Interviewer: The target is D-aminoacyl-tRNA deacylase from a Gammaproteobacteria bacterium.

Target sequence: MNLLAQRVLSSSLYIEKKKIASIGRGILALVGIEKSDISFDCELIADKLLNYRIFPDDKGRMENSVLDIKGDVLLVPEVTLAMSTRKGTRPSFSEAANPDLGKNLFDELSNKIREIHDKLEVGIFGADMEINLINDGPVTFLFKSTDSKKNLDSGFN

Starting minibinder: GPDRFRVILYMSPKQRKEAIRELRKRLKEEGDDPELSQRIERVAEALENEPGPIAFDADARELIIVLQALSSLTGVPIIYRIRAR

Here is the predicted structure of the unmutated complex.
């Protein structure tokens, strides 16, 4: 499961020119769900998204998570993030989940985030979406839950 | 890979100068992929030469590079149009 996250001053989501979600200061999070993903991948993504320290403290150091600042999250399903990259690496066997698996895991991810953080807005799986944002100069990061699972399988503590 | 993003960037002339500088700096870092480098250079040229907001198609990798090039900027309006499968 792949996460592309951006720090934003604001973001709004539209389907057929109708605003369906809006956030203030926080994170725009695009999520790609892969064929081999399971509930544990949702836990890894939710933990990373909510706890990664990408907000400045009172001294300007990146010490705060979105949870610490009570910031907003806009979570958006994005199928192209599930596609394997080939640059300089061994071929990945990961590919996009089918629509039913993708929707179910996206809903599970959304529910896991809501258990911890009430400032969550979500996109609609399988819809064409327009997202407007004002970037918050800037934090952009990519996280792959499969990389964390590789470390666990190696028996690394 | 498939261009699932239609990206629209709304930048002031001052923001454009900084974004162009950062995009061209990252081209030197990505210079081993000629197709990706050409697509990124086209974005820089559009910012330099077009008077209004610029629009381009992107895959996830190109999008990440463009977003990283905007990394020194705050308050840049961006639109993504994301297509369903």
């Amino acid at each position: 499961m792949n996460l592309l996250a951006q720090r934003v001053l604001s973001s709004s989501l539209y389907i057929e020119k109708k605003k369906i979600a809006s956030i203030g200061r926080g994170i725009l999070a695009l999520v790609g769900i892969e064929k081999s993903d399971i509930s544990f991948d949702c836990e890894l993504i939710a933990d990373k998204l909510l706890n990664y320290r990408i907000f400045p403290d009172d001294k300007g150091r990146m010490e705060n998570s979105v949870l610490d600042i009570k910031g907003d999250v806009l979570l958006v399903p994005e199928v192209t993030l599930a596609m394997s990259t080939r640059k300089g690496t061994r071929p990945s066997f990961s590919e996009a989940a089918n629509p039913d698996l993708g929707k179910n895991l996206f809903d599970e991810l959304s529910n896991k985030i809501r258990e911890i953080h009430d400032k969550l807005e979500v996109g609609i799986f399988g819809a064409d979406m327009e997202i407007n944002l004002i970037n918050d100069g800037p934090v952009t990061f990519l996280f792959k839950s499969t990389d964390s699972k590789k470390n666990l399988d190696s028996g690394f503590n | 890979g498939p261009d699932r993003f239609r990206v629209i960037l709304y930048m002031s002339p001052k923001q454009r100068k900084e974004a162009i500088r950062e995009l061209r700096k990252r081209l030197k870092e990505e210079g081993d992929d000629p197709e990706l480098s050409q697509r990124i250079e086209r974005v820089a040229e559009a910012l330099e030469n077009e008077p209004g907001p610029i629009a381009f198609d992107a895959d996830a990798r190109e999008l990440i590079i463009v977003l990283q090039a905007l990394s020194s900027l705050t308050g840049v309006p961006i639109i993504y149009r994301i297509r369903a499968r």

Designer: The structures, and every verdict on whether an edit strengthens, weakens or maintains binding, are computed rather than measured.

Interviewer: What do the binder edits L63->F and L67->V in helix 3, with T74->P in the following loop, do?

Designer: They are predicted to be severely damaging. L63 originally grazes target L4, L67 rests against target Q6 and T140, and T74 hydrogen-bonds to the target's G137 backbone. Proline cannot donate that bond, but the variant has no reliable placement, leaving the cause uncertain.

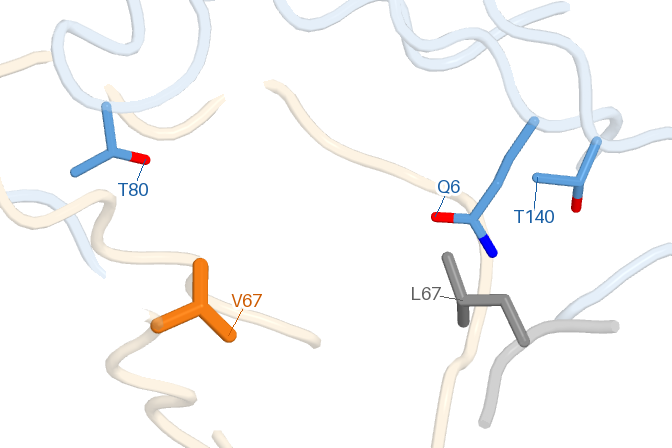
L67->V overlaid on the starting pose, old side chain gray, new orange, and target Q6, T80 and T140 blue. Dashes in these pictures mark polar contacts in a single prediction; some don't hold up in repeat predictions, and the text doesn't count them.

Interviewer: And L70->P and S71->A in helix 3, with I82->V in strand 3?

Designer: These are predicted to impair binding greatly. In the incumbent, S71 meets target P138 and I82 pairs backbones with target M129. The variant's contacts are uncertain, though proline may distort the helix.

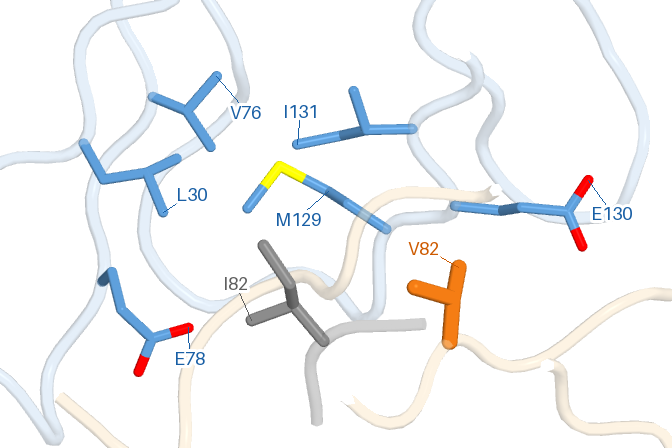
I82->V overlaid on the starting pose, near target E78, M129 and I131.

Interviewer: What about D32->E in a loop, L70->Q, and V76->E in strand 3?

Designer: Heavy damage is predicted again. D32 and L70 make only glancing contact, whereas binder V76 lies against target N135 and bonds to it through the backbone. A charge might fit poorly there, but no dependable pose emerges.

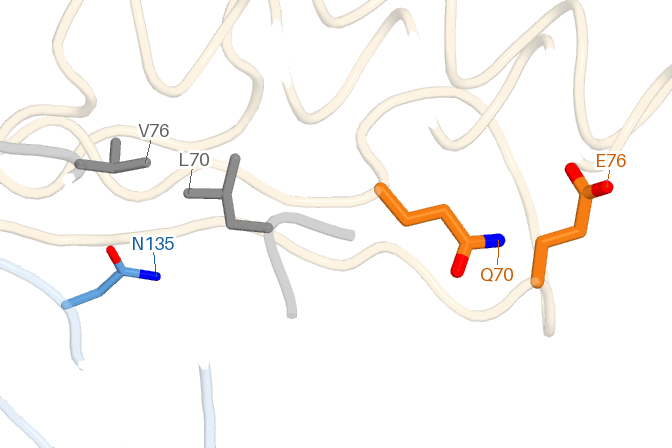
V76->E and L70->Q overlaid on the starting pose, beside target N135.

Interviewer: How do A60->S in helix 3, I78->S in strand 3 and A84->N in the tail fare?

Designer: They are predicted to be advantageous, and all carry forward. Where alanine only brushed the surface, S60 hydrogen-bonds to the backbone of target T80 and A82 and contacts target L81. N84 adds a bond to the target's A127 backbone, while S78 preserves pairing with target L133. The added bonds plausibly help, though no edit is isolated.

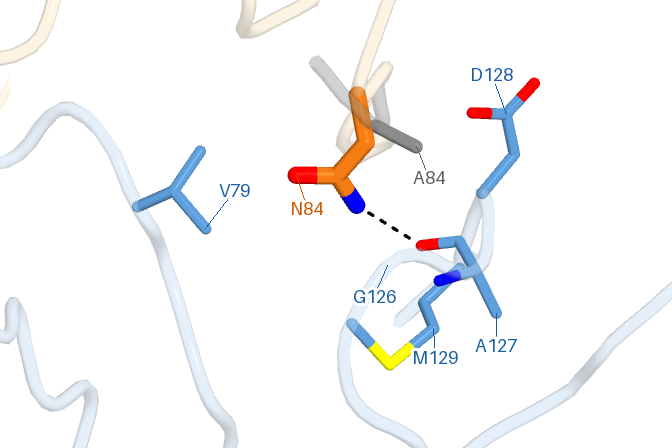
A84->N with target G126, A127 and D128.

Interviewer: What of P77->E, Y80->I and R81->K, all in strand 3?

Designer: Together they are predicted to improve binding, and they join the incumbent. I80 gives up tyrosine's hydrogen bond to target Q6 and contact with L28, but still holds target I131 and L133. K81 keeps the salt bridge to target E130, and position 77 stays peripheral. Binder L67 and Q68 now reach target T140, and L70 bonds to target N135, so a smaller residue 80 may let the helix settle.

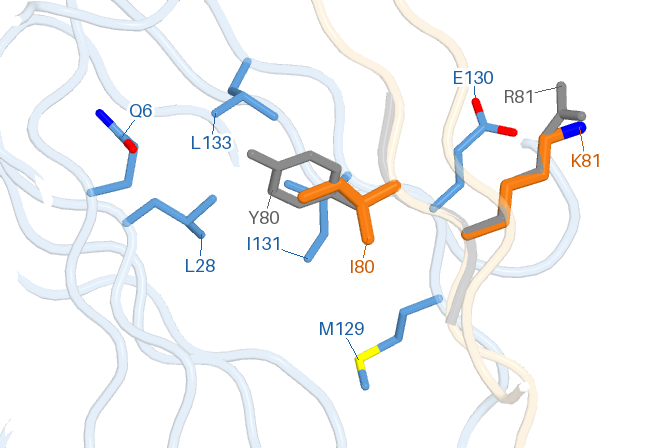
Y80->I and R81->K with target Q6, L28, E130, I131 and L133.

Interviewer: And F5->P in strand 1, with L67->V and L70->I?

Designer: That combination is predicted to be very damaging. P5 still touches target E78, but binder R4 leaves target T80, and V67 loses the backbone bond to target T140. Proline may disturb the strand, and beta-branched residues generally suit helices less than leucine does.

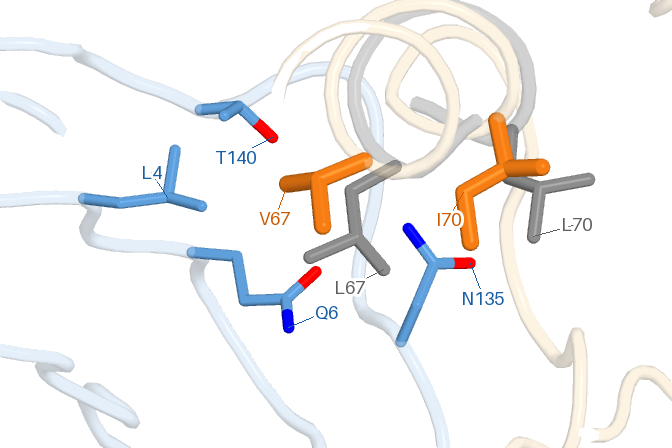
L67->V and L70->I with target L4, Q6, N135 and T140.

Interviewer: What happens with P2->Y near the amino terminus, T74->H and I80->F?

Designer: They are predicted to impair binding. Y2 gains target M83 and P91, and F80 gains target L28. However, binder positions 73 and 74 lose their bonds to target G137, and K81 loses its salt bridge. Those losses may outweigh the extra aromatic packing.

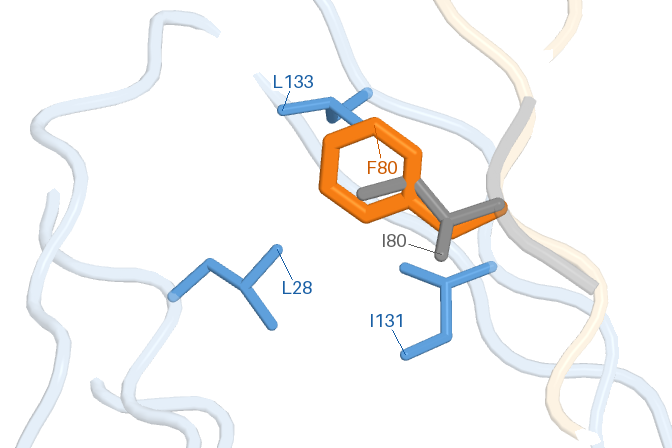
I80->F with target L28, I131 and L133.

Interviewer: How about L70->N, E77->Y and the loop edit L73->Q?

Designer: The prediction is severely impaired binding, with no trustworthy pose. The incumbent's L70 and L73 bond to target N135 through their backbones, and E77 hardly participates, so these contacts don't explain the result.

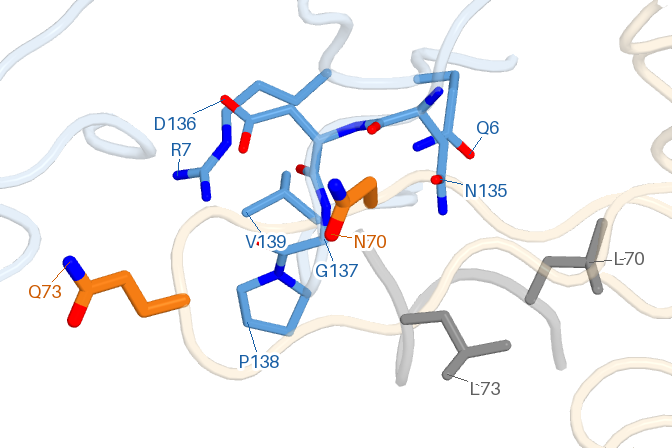
L73->Q and L70->N overlaid on the incumbent's pose, near target N135, G137 and P138.

Interviewer: And R4->N in strand 1, with the loop edits D59->K and L73->A?

Designer: These are predicted to be tolerated, without displacing the incumbent. N4 keeps target T80 but loses F93, and A73 keeps its backbone bond to target N135 but not G137. Neither residue at binder position 59 steadily touches the target.

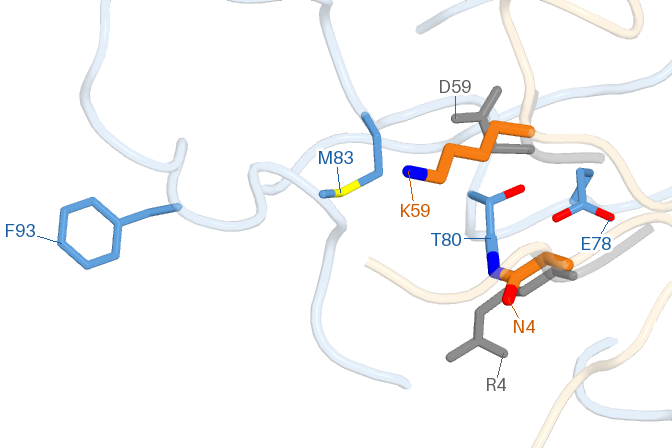
R4->N and D59->K with target E78, T80, M83 and F93.

Interviewer: What do K81->R, N84->D and R85->K do at the binder's carboxyl end?

Designer: Predicted binding is essentially unchanged, so the incumbent stays. Arginine, positive like lysine, retains the salt bridge to target E130. D84 lets go of target G126 and A127 while keeping its backbone bond to D128, suggesting asparagine's extra bond is dispensable. K85 loses only a faint contact.

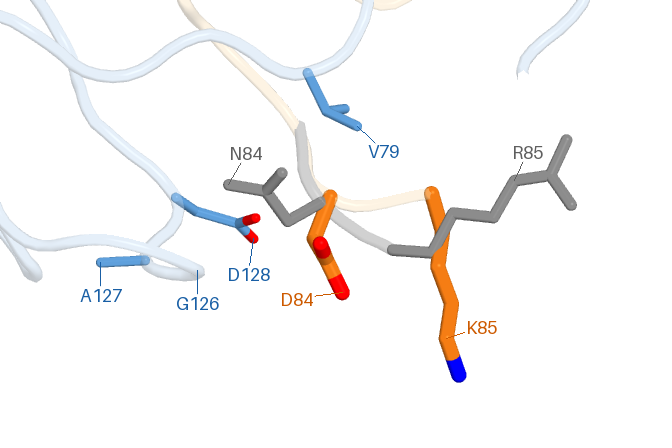
N84->D and R85->K with target G126, A127 and D128.

Interviewer: What about L63->K, L70->F and I82->L?

Designer: They are predicted to be strongly damaging. K63 gains a salt bridge to target E78 and a hydrogen bond to T80, and L82 adds packing against target E78 and I131. Yet binder F5 leaves target E78, S60 stops packing against target L81, and L67 loses its bond to target T140. The new contacts may displace more useful ones.

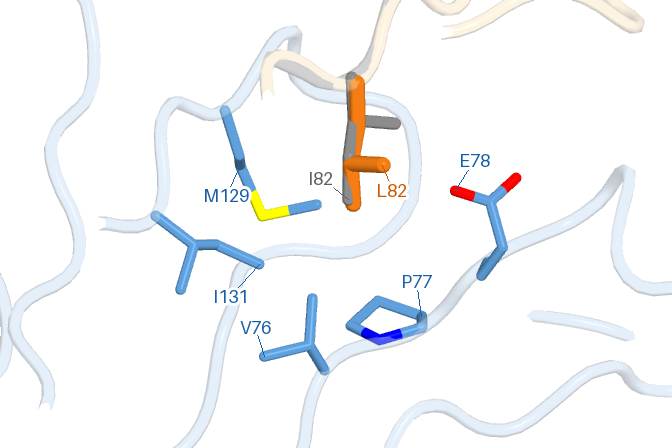
I82->L with target E78, M129 and I131.

Interviewer: And F5->I, K81->F and I82->A?

Designer: This trial is predicted to impair binding. I5 picks up target T80 as binder R4 loses it, and A82 stays paired with target M129. F81 still touches target E130 but cannot form a salt bridge, a plausible cost.

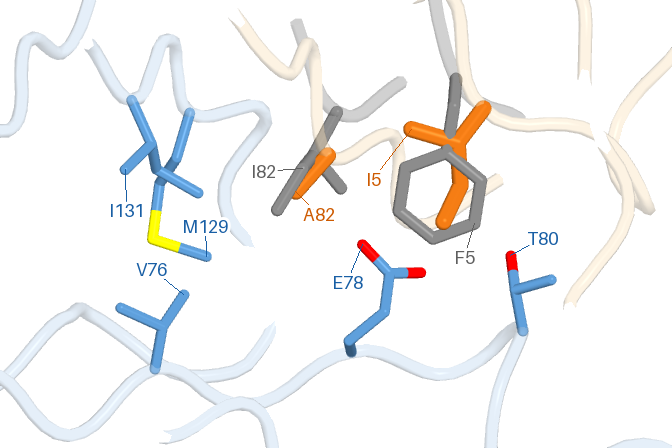
I82->A and F5->I with target E78, T80 and M129.

Interviewer: How do S60->A, I79->T in strand 3, and I80->Y come out?

Designer: They are predicted to impair binding sharply. A60 loses serine's hydrogen bond, while T79 bonds to target N132 and Y80 regains target Q6. The helix contacts with target T140 and N135 that arrived alongside I80 disappear, consistent with tyrosine hindering the helix's fit.

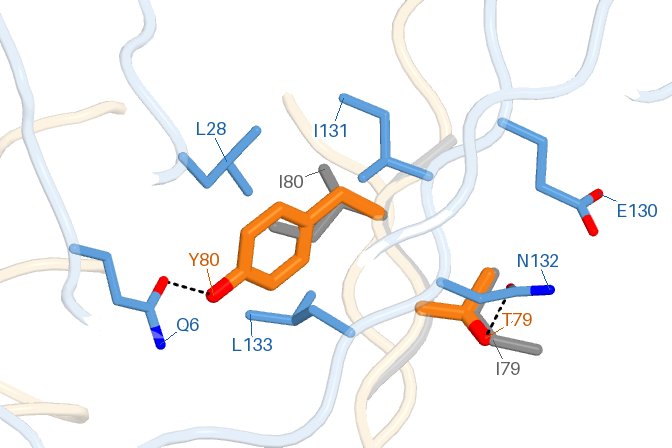
I80->Y and I79->T with target Q6, L28, N132 and L133.

Interviewer: What of R4->H, S60->I and S78->W?

Designer: The set is predicted to be neutral and isn't kept. H4 retains target T80 and F93, and W78 pairs with target L133 as serine does. I60 trades a hydrogen bond for packing against target T80 while keeping L81, so nonpolar contact may suffice. Some backbone bonds elsewhere disappear without evident net cost.

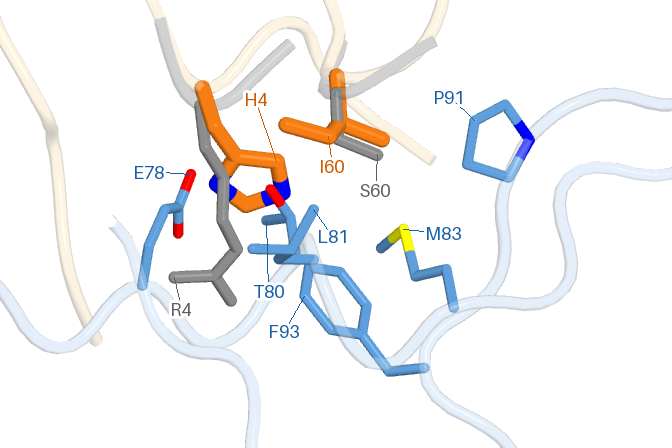
S60->I and R4->H with target T80, L81 and F93.

Interviewer: And F5->K, I82->L and N84->E?

Designer: Those edits are predicted to be damaging. K5 hydrogen-bonds to target T80, which binder R4 releases. L82 again adds packing, and E84 loses target G126 and A127. That loss was tolerated with D84, so positions 5 and 82 seem likelier causes.

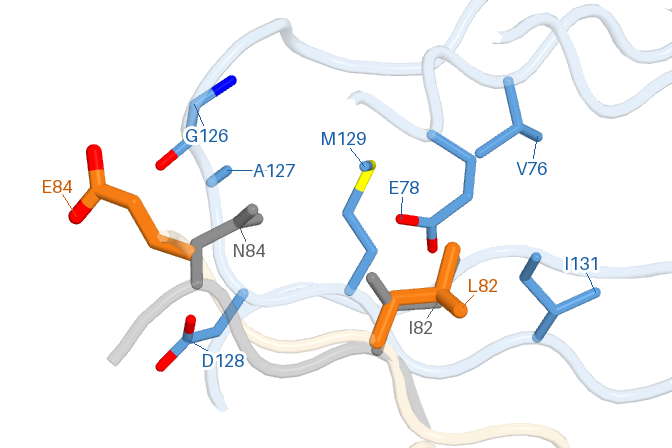
I82->L and N84->E with target E78, A127, D128 and I131.

Interviewer: What about L63->F, L67->F and I80->M?

Designer: Impaired binding is predicted. F63 sits more fully against target L4 and L30, M80 adds packing with target I131, and F67 reaches target Q6 and L133 but loses its bond to T140. Binder S60, I64 and S78 each lose packing, perhaps because added bulk shifts the interface.

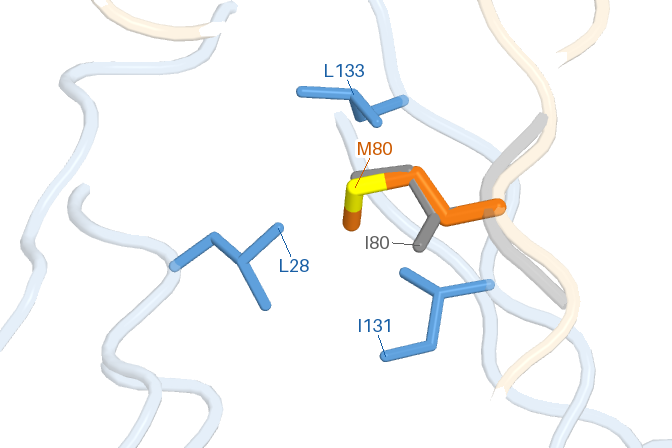
I80->M with target L28, I131 and L133.

Interviewer: Which design is best overall?

Designer: The incumbent carrying A60->S, P77->E, I78->S, Y80->I, R81->K and A84->N. It has a confidently modelled interface and is predicted to bind better than the start.

Final sequence: GPDRFRVILYMSPKQRKEAIRELRKRLKEEGDDPELSQRIERVAEALENEPGPIAFDADSRELIIVLQALSSLTGVESIIKIRNR

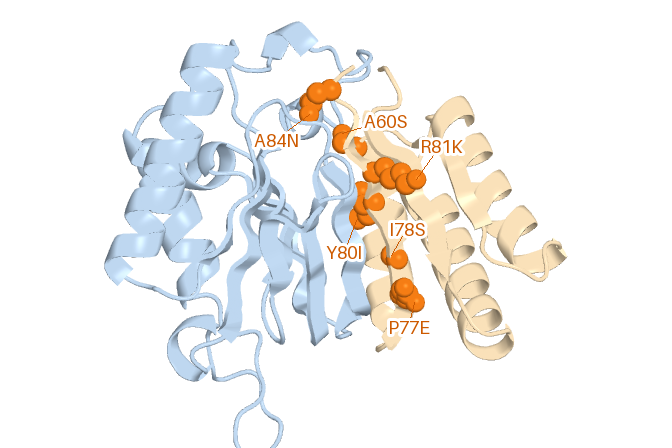
The final complex, target pale blue and binder pale orange, with side chains that differ from the start as orange spheres.

Interviewer: What does this target want from a binder?

Designer: The predictions favor backbone pairing between binder positions 75 to 82 and target M129 to N135, with binder T74 bonding to target G137. Along that binder strand, they favor isoleucine at 80 and 82, and lysine or arginine at 81, facing target E130. Position 78 accepts very different sizes.

On binder helix 3, they favor serine or isoleucine at 60, against target T80 and L81, and aliphatic I64 and L67 against target L4. Binder F5 covers target E78, while binder positions 4 and 84 accept several polar residues.

They discourage proline at binder positions 5, 70 and 74, aromatics at 80, and replacing F5, L63, L67 or L70. Because edits always come in groups, each preference is an inference. Above all, added contacts often fail to improve predicted binding when existing ones are lost.